# Substitutions in a nanobody directed at a cro/C1-type helix-turn-helix protein

The surface covered by the nanobody lay mainly on a helix near the target's N terminus, the loop after it and the ends of neighbouring helices. It combined exposed hydrophobic side chains with basic residues and backbone polar groups. The target was an HTH cro/C1-type domain-containing protein, possibly represented by a single domain.

Target sequence: MSKLKGYRVMLGLTQKELSDKLGISLQSYNNKETGKNAFNDRERLAIRDMVKQVKSDITIDELFYQD

Starting nanobody: QVQLQESGGGLVQAGGSLRLSCAASGNISNIIGMGWYRQAPGKEREFVAGILDDGELHYADSVKGRFTISRDNAKNTVYLQMNSLKPEDTAVYYCAVIQKDPYNGFLEILYWGQGTQVTVSS

Predicted complex (target, then binder):
């Protein structure tokens, strides 16, 4: 399971707020966070850059590919 | 609607301890996370500690080893035990809750408390 949800909550962001920052719909974001669809490269990089505010050494692997 | 009531702030000497409490009331079903944030004068609000609905704990690097978050589910209350306090910990501490909307399962609502002042003197 990815750590994305935990880091999003640490940022104090709802799914709607994060979807707005990525320029995608809430339903699209929810499908990706729940694993129904994959994030694309632009989205993963944007999320990593946001999470660096709370964890400066965060990686794409930890966010999206960690068990 | 969720209402949050923080308590436990105050003035303490450096090296001392405080325990913050945040009681959630109202419609408290489907809470997916609870946590603490702080804002010092002239600085942006920053994350301190959080606990997710699956029990996963998260801490800011600046407080790891000194602060402990815990939850009493029977009282819908989250606690922040703050030990080894430093003047740099001086801030207004805010409780926050993220709740999943019961009618639209992917909508989330963020609630904030009014804040409690923590002042650490040298």
């Amino acid at each position: 399971m990815s750590k994305l949800k935990g880091y999003r909550v640490m940022l104090g962001l709802t799914q709607k707020e994060l979807s707005d920052k990525l320029g995608i719909s809430l339903q699209s974001y929810n499908n990706k966070e729940t694993g129904k669809n994959a994030f694309n490269d632009r989205e993963r990089l944007a999320i990593r850059d946001m999470v660096k505010q709370v964890k400066s050494d965060i990686t794409i692997d930890e966010l999206f590919y960690q068990d | 609607q969720v209402q949050l009531q923080e308590s436990g702030g105050g003035l303490v000497q450096a090296g001392g301890s405080l325990r913050l409490s945040c009681a959630a009331s109202g419609n408290i079903s489907n809470i997916i996370g609870m946590g603490w944030y702080r804002q010092a004068p002239g600085k942006e609000r920053e994350f301190v500690a959080g606990i997710l609905d699956d029990g996963e704990l998260h801490y800011a690097d600046s407080v790891k080893g000194r602060f402990t978050i815990s939850r009493d589910n029977a009282k819908n209350t989250v606690y922040l035990q703050m030990n080894s306090l430093k003047p740099e910990d001086t801030a207004v501490y805010y409780c926050a809750v993220i709740q999943k909307d019961p009618y639209n399962g992917f909508l989330e609502i963020l609630y904030w408390g009014q804040g409690t002042q923590v002042t650490v003197s040298s």

Numbering is sequential along each chain and follows no antibody scheme. All structures and effects on binding were computed, and none was tested experimentally.

In the starting model, the binder's Tyr37, Phe47, Leu52, His58 and Ile98 gathered around target Val9 and Met10, while its Ile32 and Asp53 met target Lys5. The binder's CDR3 loop extended from target Arg8 to target Asn30. Each candidate was made from, and compared with, the best design at that point, called the parent sequence.

## F106Y

Following F106Y, the target was predicted to be bound about as well as by the parent sequence, which was retained. In CDR3, Tyr106 lay against target Leu26, Gln27 and Asn30, just as Phe106 had. The ring appeared to preserve the packing, with no evident benefit from the hydroxyl.

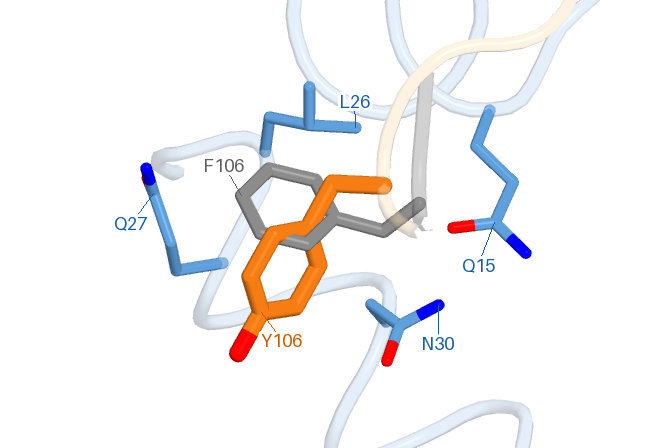
F106Y beside target Gln15, Leu26, Gln27 and Asn30, with the old side chain gray, the new one orange and target residues blue. The close-ups each come from a single predicted structure, whose polar contacts are dashed; a bond that most other predictions lack is treated as absent in the text.

## F106L, E108D and L110D

Edited by F106L, E108D and L110D, the binder was expected to bind less strongly. In the parent's CDR3, Phe106 supplied an aromatic contact, Glu108 formed a salt bridge with target Arg8, and Leu110 grazed target Gly12 and Thr14. The candidate could not be placed reliably on the target, and no single substitution could be blamed.

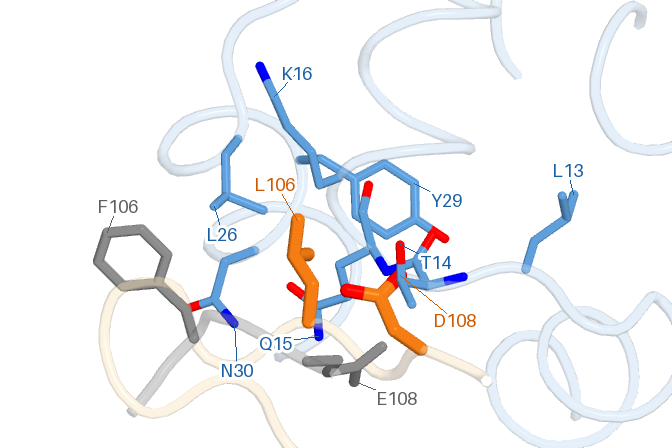
E108D and F106L laid onto the parent's pose, near target Thr14, Gln15, Leu26 and Asn30.

## L107F

The L107F candidate showed predicted binding on par with the parent sequence and was not kept. Both leucine and phenylalanine at this CDR3 position rested on target Leu26. The larger hydrophobic side chain was accommodated but found no additional partner.

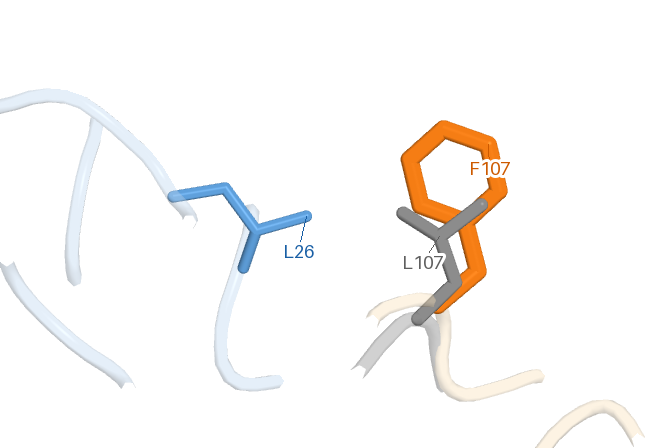
L107F beside target Leu26.

## E108R

In modelled binding, E108R underperformed the parent sequence. Besides pairing with target Arg8, Glu108 had lain along target Thr14 and Gln15 and hydrogen-bonded to the Gln15 backbone. Arginine yielded no dependable binding arrangement. Charge reversal probably replaced attraction to Arg8 with repulsion, outweighing any benefit from removing an acid near target Glu33.

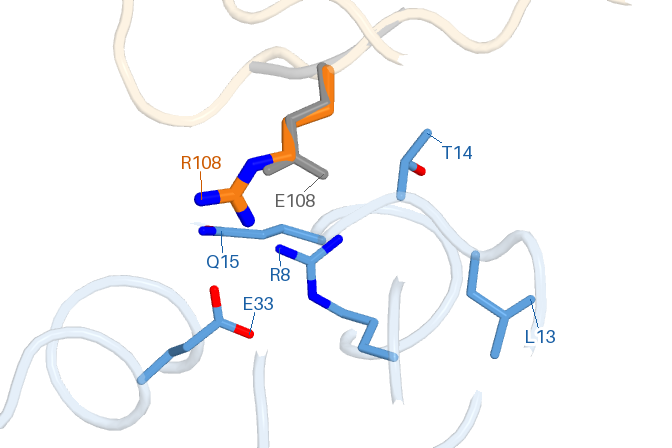
E108R laid onto the parent's pose, near target Arg8, Thr14, Gln15 and Glu33.

## L52S, L107F and E108D

Predicted affinity was compromised by L52S, L107F and E108D together, and the position of the binder became uncertain. In CDR2, Leu52 had covered target Gly6 and Val9, which a small, polar serine would do poorly. L107F alone had been neutral, but the other two substitutions were not separated here.

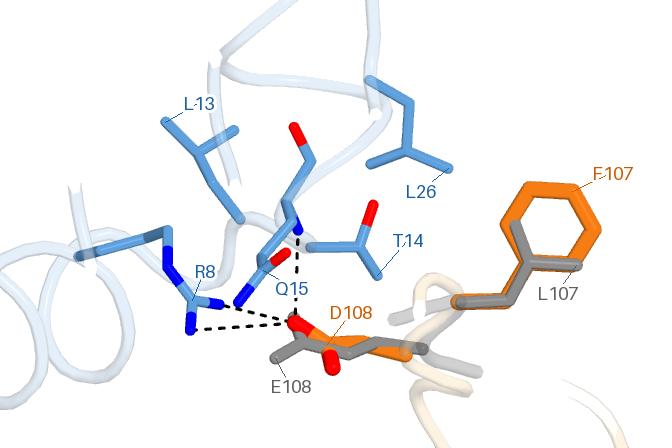
E108D and L107F with target Arg8, Thr14, Gln15 and Leu26.

## E108R and L110I

Carrying E108R and L110I, the binder was impaired in predicted binding relative to the parent sequence. No reliable complex emerged. Leu110 had only brushed the target, whereas Glu108 had paired with target Arg8. Charge reversal had already been unfavourable alone, and isoleucine at 110 did not rescue it.

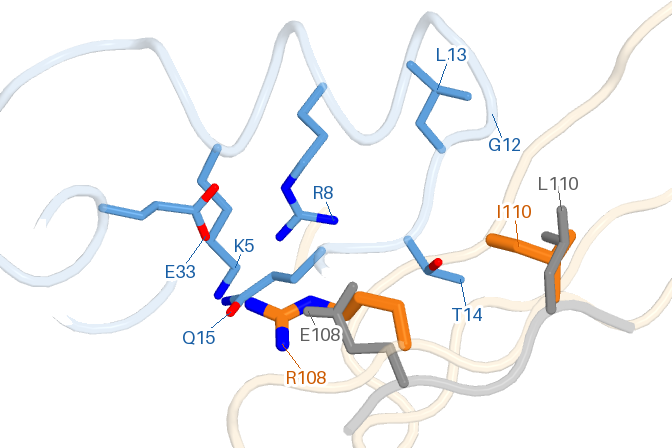
E108R and L110I laid onto the parent's pose, near target Arg8, Gly12, Thr14 and Glu33.

## L52Q and E108W

Following L52Q and E108W, the target was predicted to be bound worse than by the parent sequence. Glutamine placed a polar amide where Leu52 had met target Gly6 and Val9, and tryptophan removed the charge facing target Arg8. Either could have contributed to the lack of a well-defined complex.

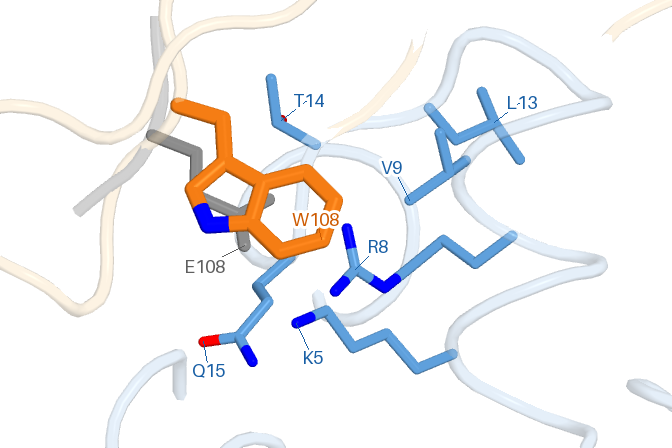
E108W with target Arg8, Thr14 and Gln15.

## G105P and L110V

With G105P and L110V, the binder was expected to bind far more strongly, and this candidate became the parent sequence. Neither glycine nor proline at 105 made steady contact with the target. Val110 remained peripheral, brushing target Leu13 and Glu17 as well as Gly12 and Thr14.

Elsewhere, the binder's Ile32 moved from target Lys5 to Val9, its Phe47 reached target Val54, and its Leu52 reached target Met1. The salt bridge from binder Asp53 to target Lys5 disappeared, as did the hydrogen bond from binder Tyr37 to the target Val9 backbone. Proline may have stiffened CDR3 in a favourable shape, although neither substitution was tried alone.

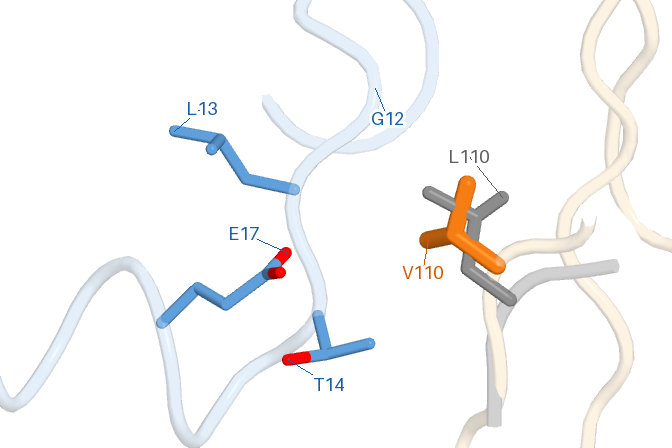
L110V beside target Gly12, Leu13, Thr14 and Glu17.

## F106Y and L107E

The F106Y and L107E candidate showed weaker predicted binding than the parent sequence. Tyr106 lost the contacts of Phe106 with target Gln27 and Asn30, and neither residue at 107 engaged the target steadily. A new hydrogen bond from binder Glu108 to target Gln15 did not compensate. The earlier neutrality of F106Y cast suspicion on the added charge, but that comparison involved a different parent.

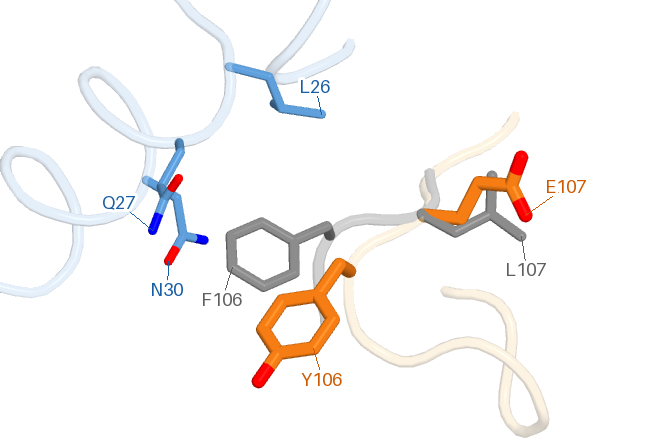
F106Y and L107E near target Leu26, Gln27 and Asn30.

## Y59F, I109V and V110A

With Y59F, I109V and V110A, modelled binding outperformed the parent sequence, and all three were carried forward. Position 59 in CDR2 still grazed target Val54, and position 109 still grazed target Thr14. Ala110 stayed near target Gly12, Thr14 and Glu17 but no longer reached Leu13, while binder Ile98 shifted from target Thr14 to Gly12. Smaller side chains may have eased the fit, but these light contacts did not clearly explain the gain.

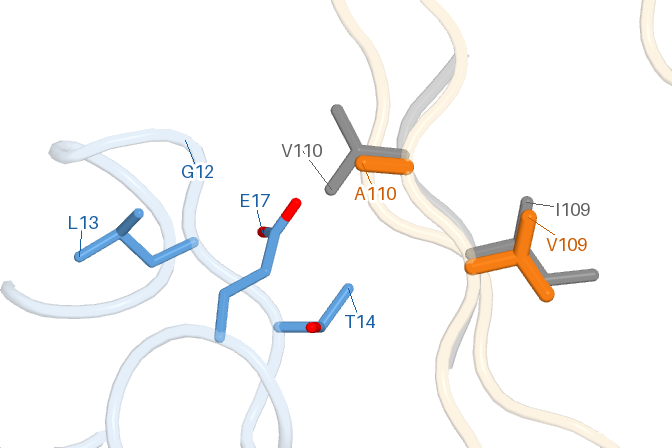
V110A and I109V beside target Gly12, Leu13, Thr14 and Glu17.

## G33T, I51L and D54N

Predicted affinity fell with G33T, I51L and D54N. In CDR1, Thr33 pressed on target Val9, which glycine had hardly reached. In CDR2, positions 51 and 54 lost their faint contacts with target Met10 and Met1, respectively. Binder Phe47 gained contact with target Gln53, but packing was lost between binder Tyr37 and target Met10, binder Leu52 and target Val9, and binder Glu108 and target Gln15. The added bulk may have displaced useful neighbours.

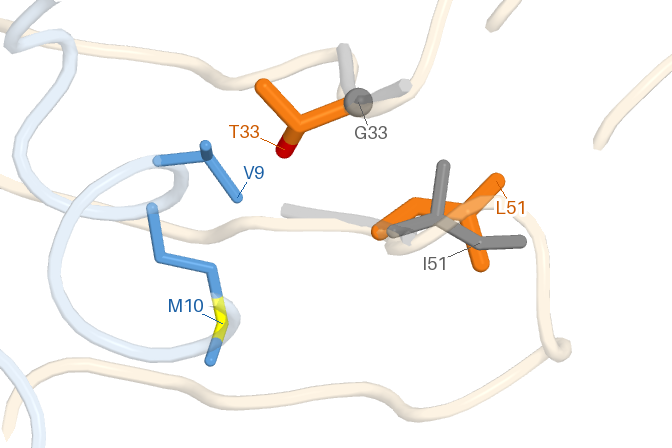
G33T and I51L beside target Val9 and Met10.

## I32D, P105Q and F106Q

Carrying I32D, P105Q and F106Q, the binder was severely impaired in predicted binding and had no settled placement. Aspartate put a charge where Ile32 had met hydrophobic target Val9. The glutamines removed the proline's backbone constraint and the ring that lay on target Leu26, Gln27 and Asn30. All three were plausible causes.

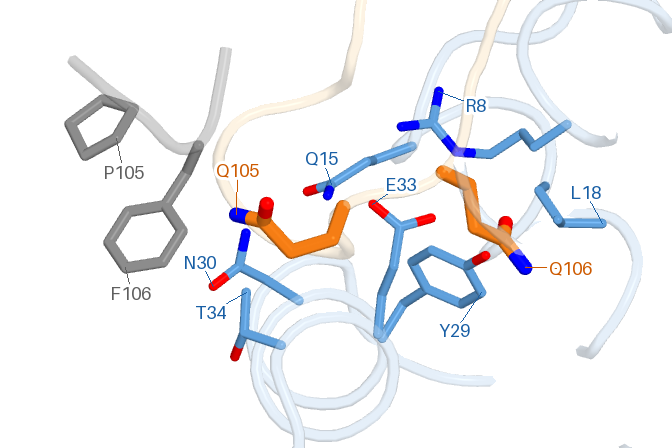
F106Q and P105Q laid onto the parent's pose, near target Gln15, Tyr29, Asn30 and Glu33.

## F59Y, F106H and E108S

Following F59Y, F106H and E108S, the target was predicted to be bound far worse than by the parent sequence, and no convincing complex formed. The reversion at 59 affected only a marginal contact with target Val54. More likely causes were the smaller, more polar ring at 106 and the serine at 108, which could not form a salt bridge with target Arg8.

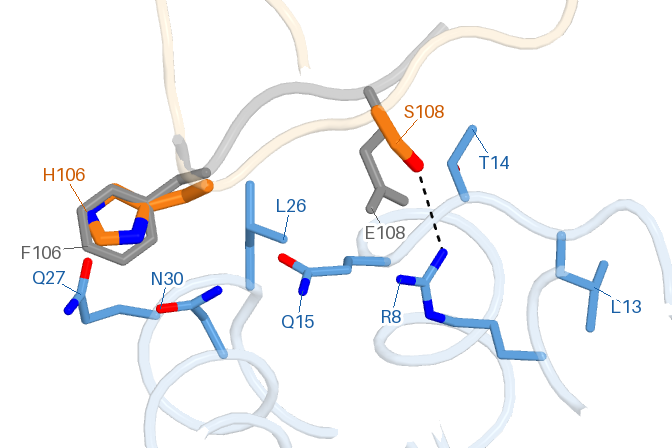
F106H and E108S with target Arg8, Gln15, Leu26, Gln27 and Asn30.

## I32V and D54S

Edited by I32V and D54S, the binder was expected to bind less strongly. Val32 kept the contact with target Val9 despite being one carbon smaller, and Ser54 lost the slight touch of Asp54 on target Met1. These modest changes offered no clear explanation.

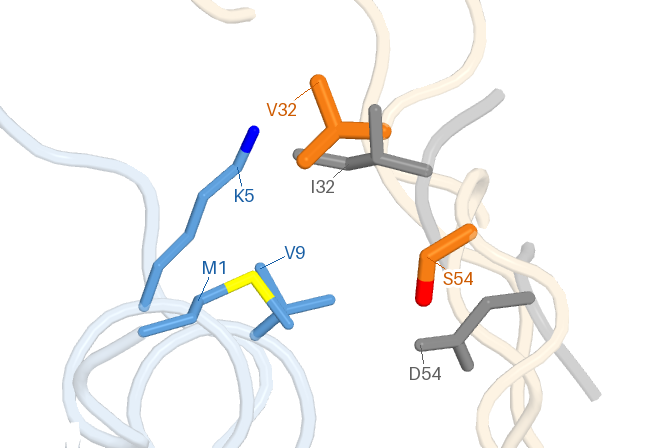
I32V and D54S near target Met1, Lys5 and Val9.

## E108D

The E108D candidate showed stronger predicted binding and replaced the parent sequence. Asp108 kept both the salt bridge to target Arg8 and the hydrogen bond to the target Gln15 backbone, while giving up packing on target Thr14 and Gln15. Binder Phe106 lost packing on target Asn30 but gained a hydrogen bond from its backbone to target Gln15. Binder Phe47 gained packing on target Gln53 and a hydrogen bond to it, also through its own backbone.

The shorter acid may have let the binder settle closer. Its two earlier appearances, in weaker candidates, had involved other substitutions and a different parent.

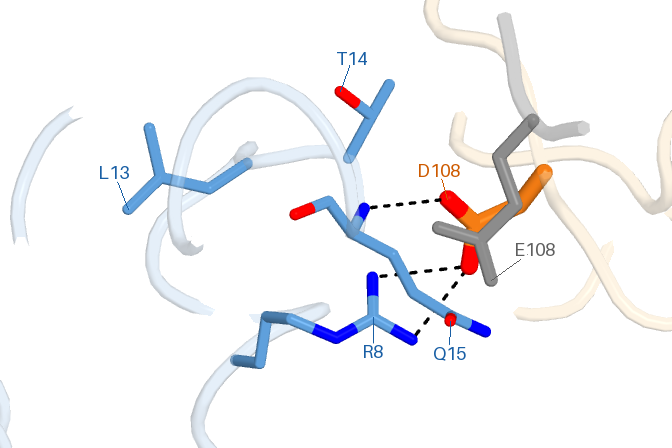
E108D with target Arg8, Leu13, Thr14 and Gln15.

## G33S, G50H and D53N

With G33S, G50H and D53N, modelled binding fell far short of the parent sequence. Ser33 still only skimmed target Val9, and Asn53 lost a faint contact with target Met1. In CDR2, His50 pressed on target Val9 and Met10, where glycine had left room. Binder Tyr37 regained its hydrogen bond to the target Val9 backbone, but binder Phe47 left target Gln53 and binder Leu52 left target Gly6. Crowding by histidine was a possible cause.

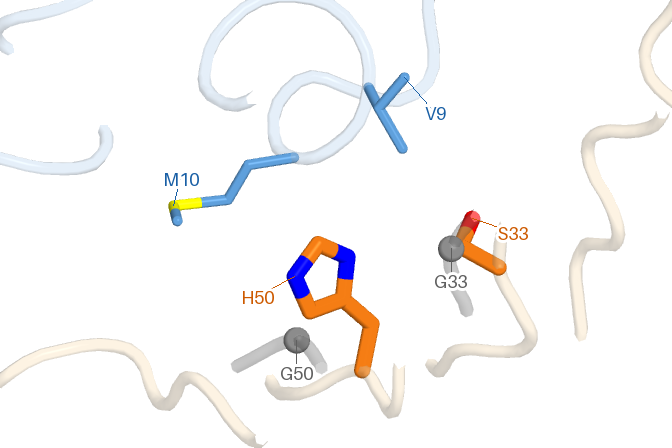
G50H and G33S beside target Val9 and Met10.

## G50F and D108A

Predicted affinity was heavily compromised by G50F and D108A, and the binder could not be positioned with confidence. Phenylalanine added bulk next to target Met10, while alanine removed the carboxylate that had engaged target Arg8 and the Gln15 backbone. Their effects were not separated.

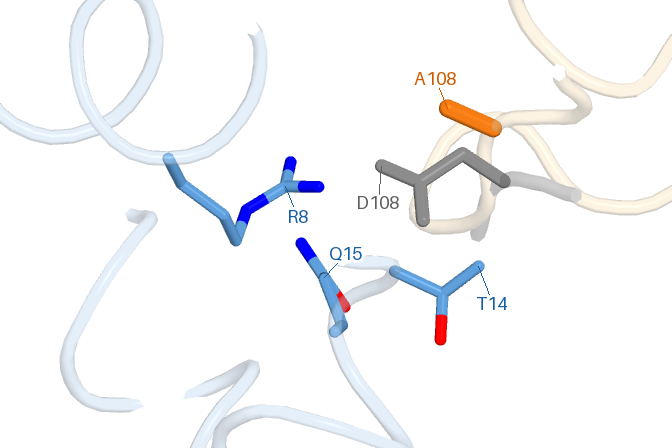
D108A with target Arg8, Thr14 and Gln15.

## The resulting design

The best design carried Y59F, G105P, E108D, I109V and L110A. It was predicted to bind far better than the starting nanobody, and its interface was modelled with confidence.

Final nanobody: QVQLQESGGGLVQAGGSLRLSCAASGNISNIIGMGWYRQAPGKEREFVAGILDDGELHFADSVKGRFTISRDNAKNTVYLQMNSLKPEDTAVYYCAVIQKDPYNPFLDVAYWGQGTQVTVSS

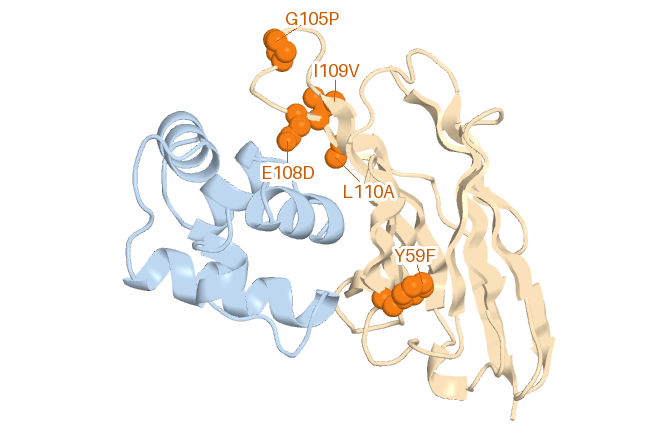
The final complex, with the target pale blue, the binder pale orange and side chains that differ from the start as orange spheres.

## What the predictions favour at this surface

The predictions favoured hydrophobic and aromatic cover for the patch around target Val9 and Met10, supplied by binder Ile32, Tyr37, Phe47, Leu52, His58 and Ile98. Tyr37 also hydrogen-bonded to the backbone of target Met10 and Gly12. At the margins, binder Trp112 met target Gly12 and binder Asp61 hydrogen-bonded to target Ser56.

The clearest preference was for an acid at binder position 108, facing target Arg8 and the Gln15 backbone, with aspartate preferred in the later parent. Elsewhere in CDR3, the predictions supported phenylalanine at 106 and a hydrophobic residue at 107 against target Leu26. Proline at 105, small residues at 109 and 110, and phenylalanine at 59 in CDR2 were favoured only as parts of combinations.

The predictions argued most directly against a positive charge at 108. On evidence from combined substitutions alone, they also disfavoured neutral residues there, polar replacements at 32 and 52, glutamine or histidine at 106, and larger side chains in place of Gly33 and Gly50, which appeared to leave room for target Val9 and Met10.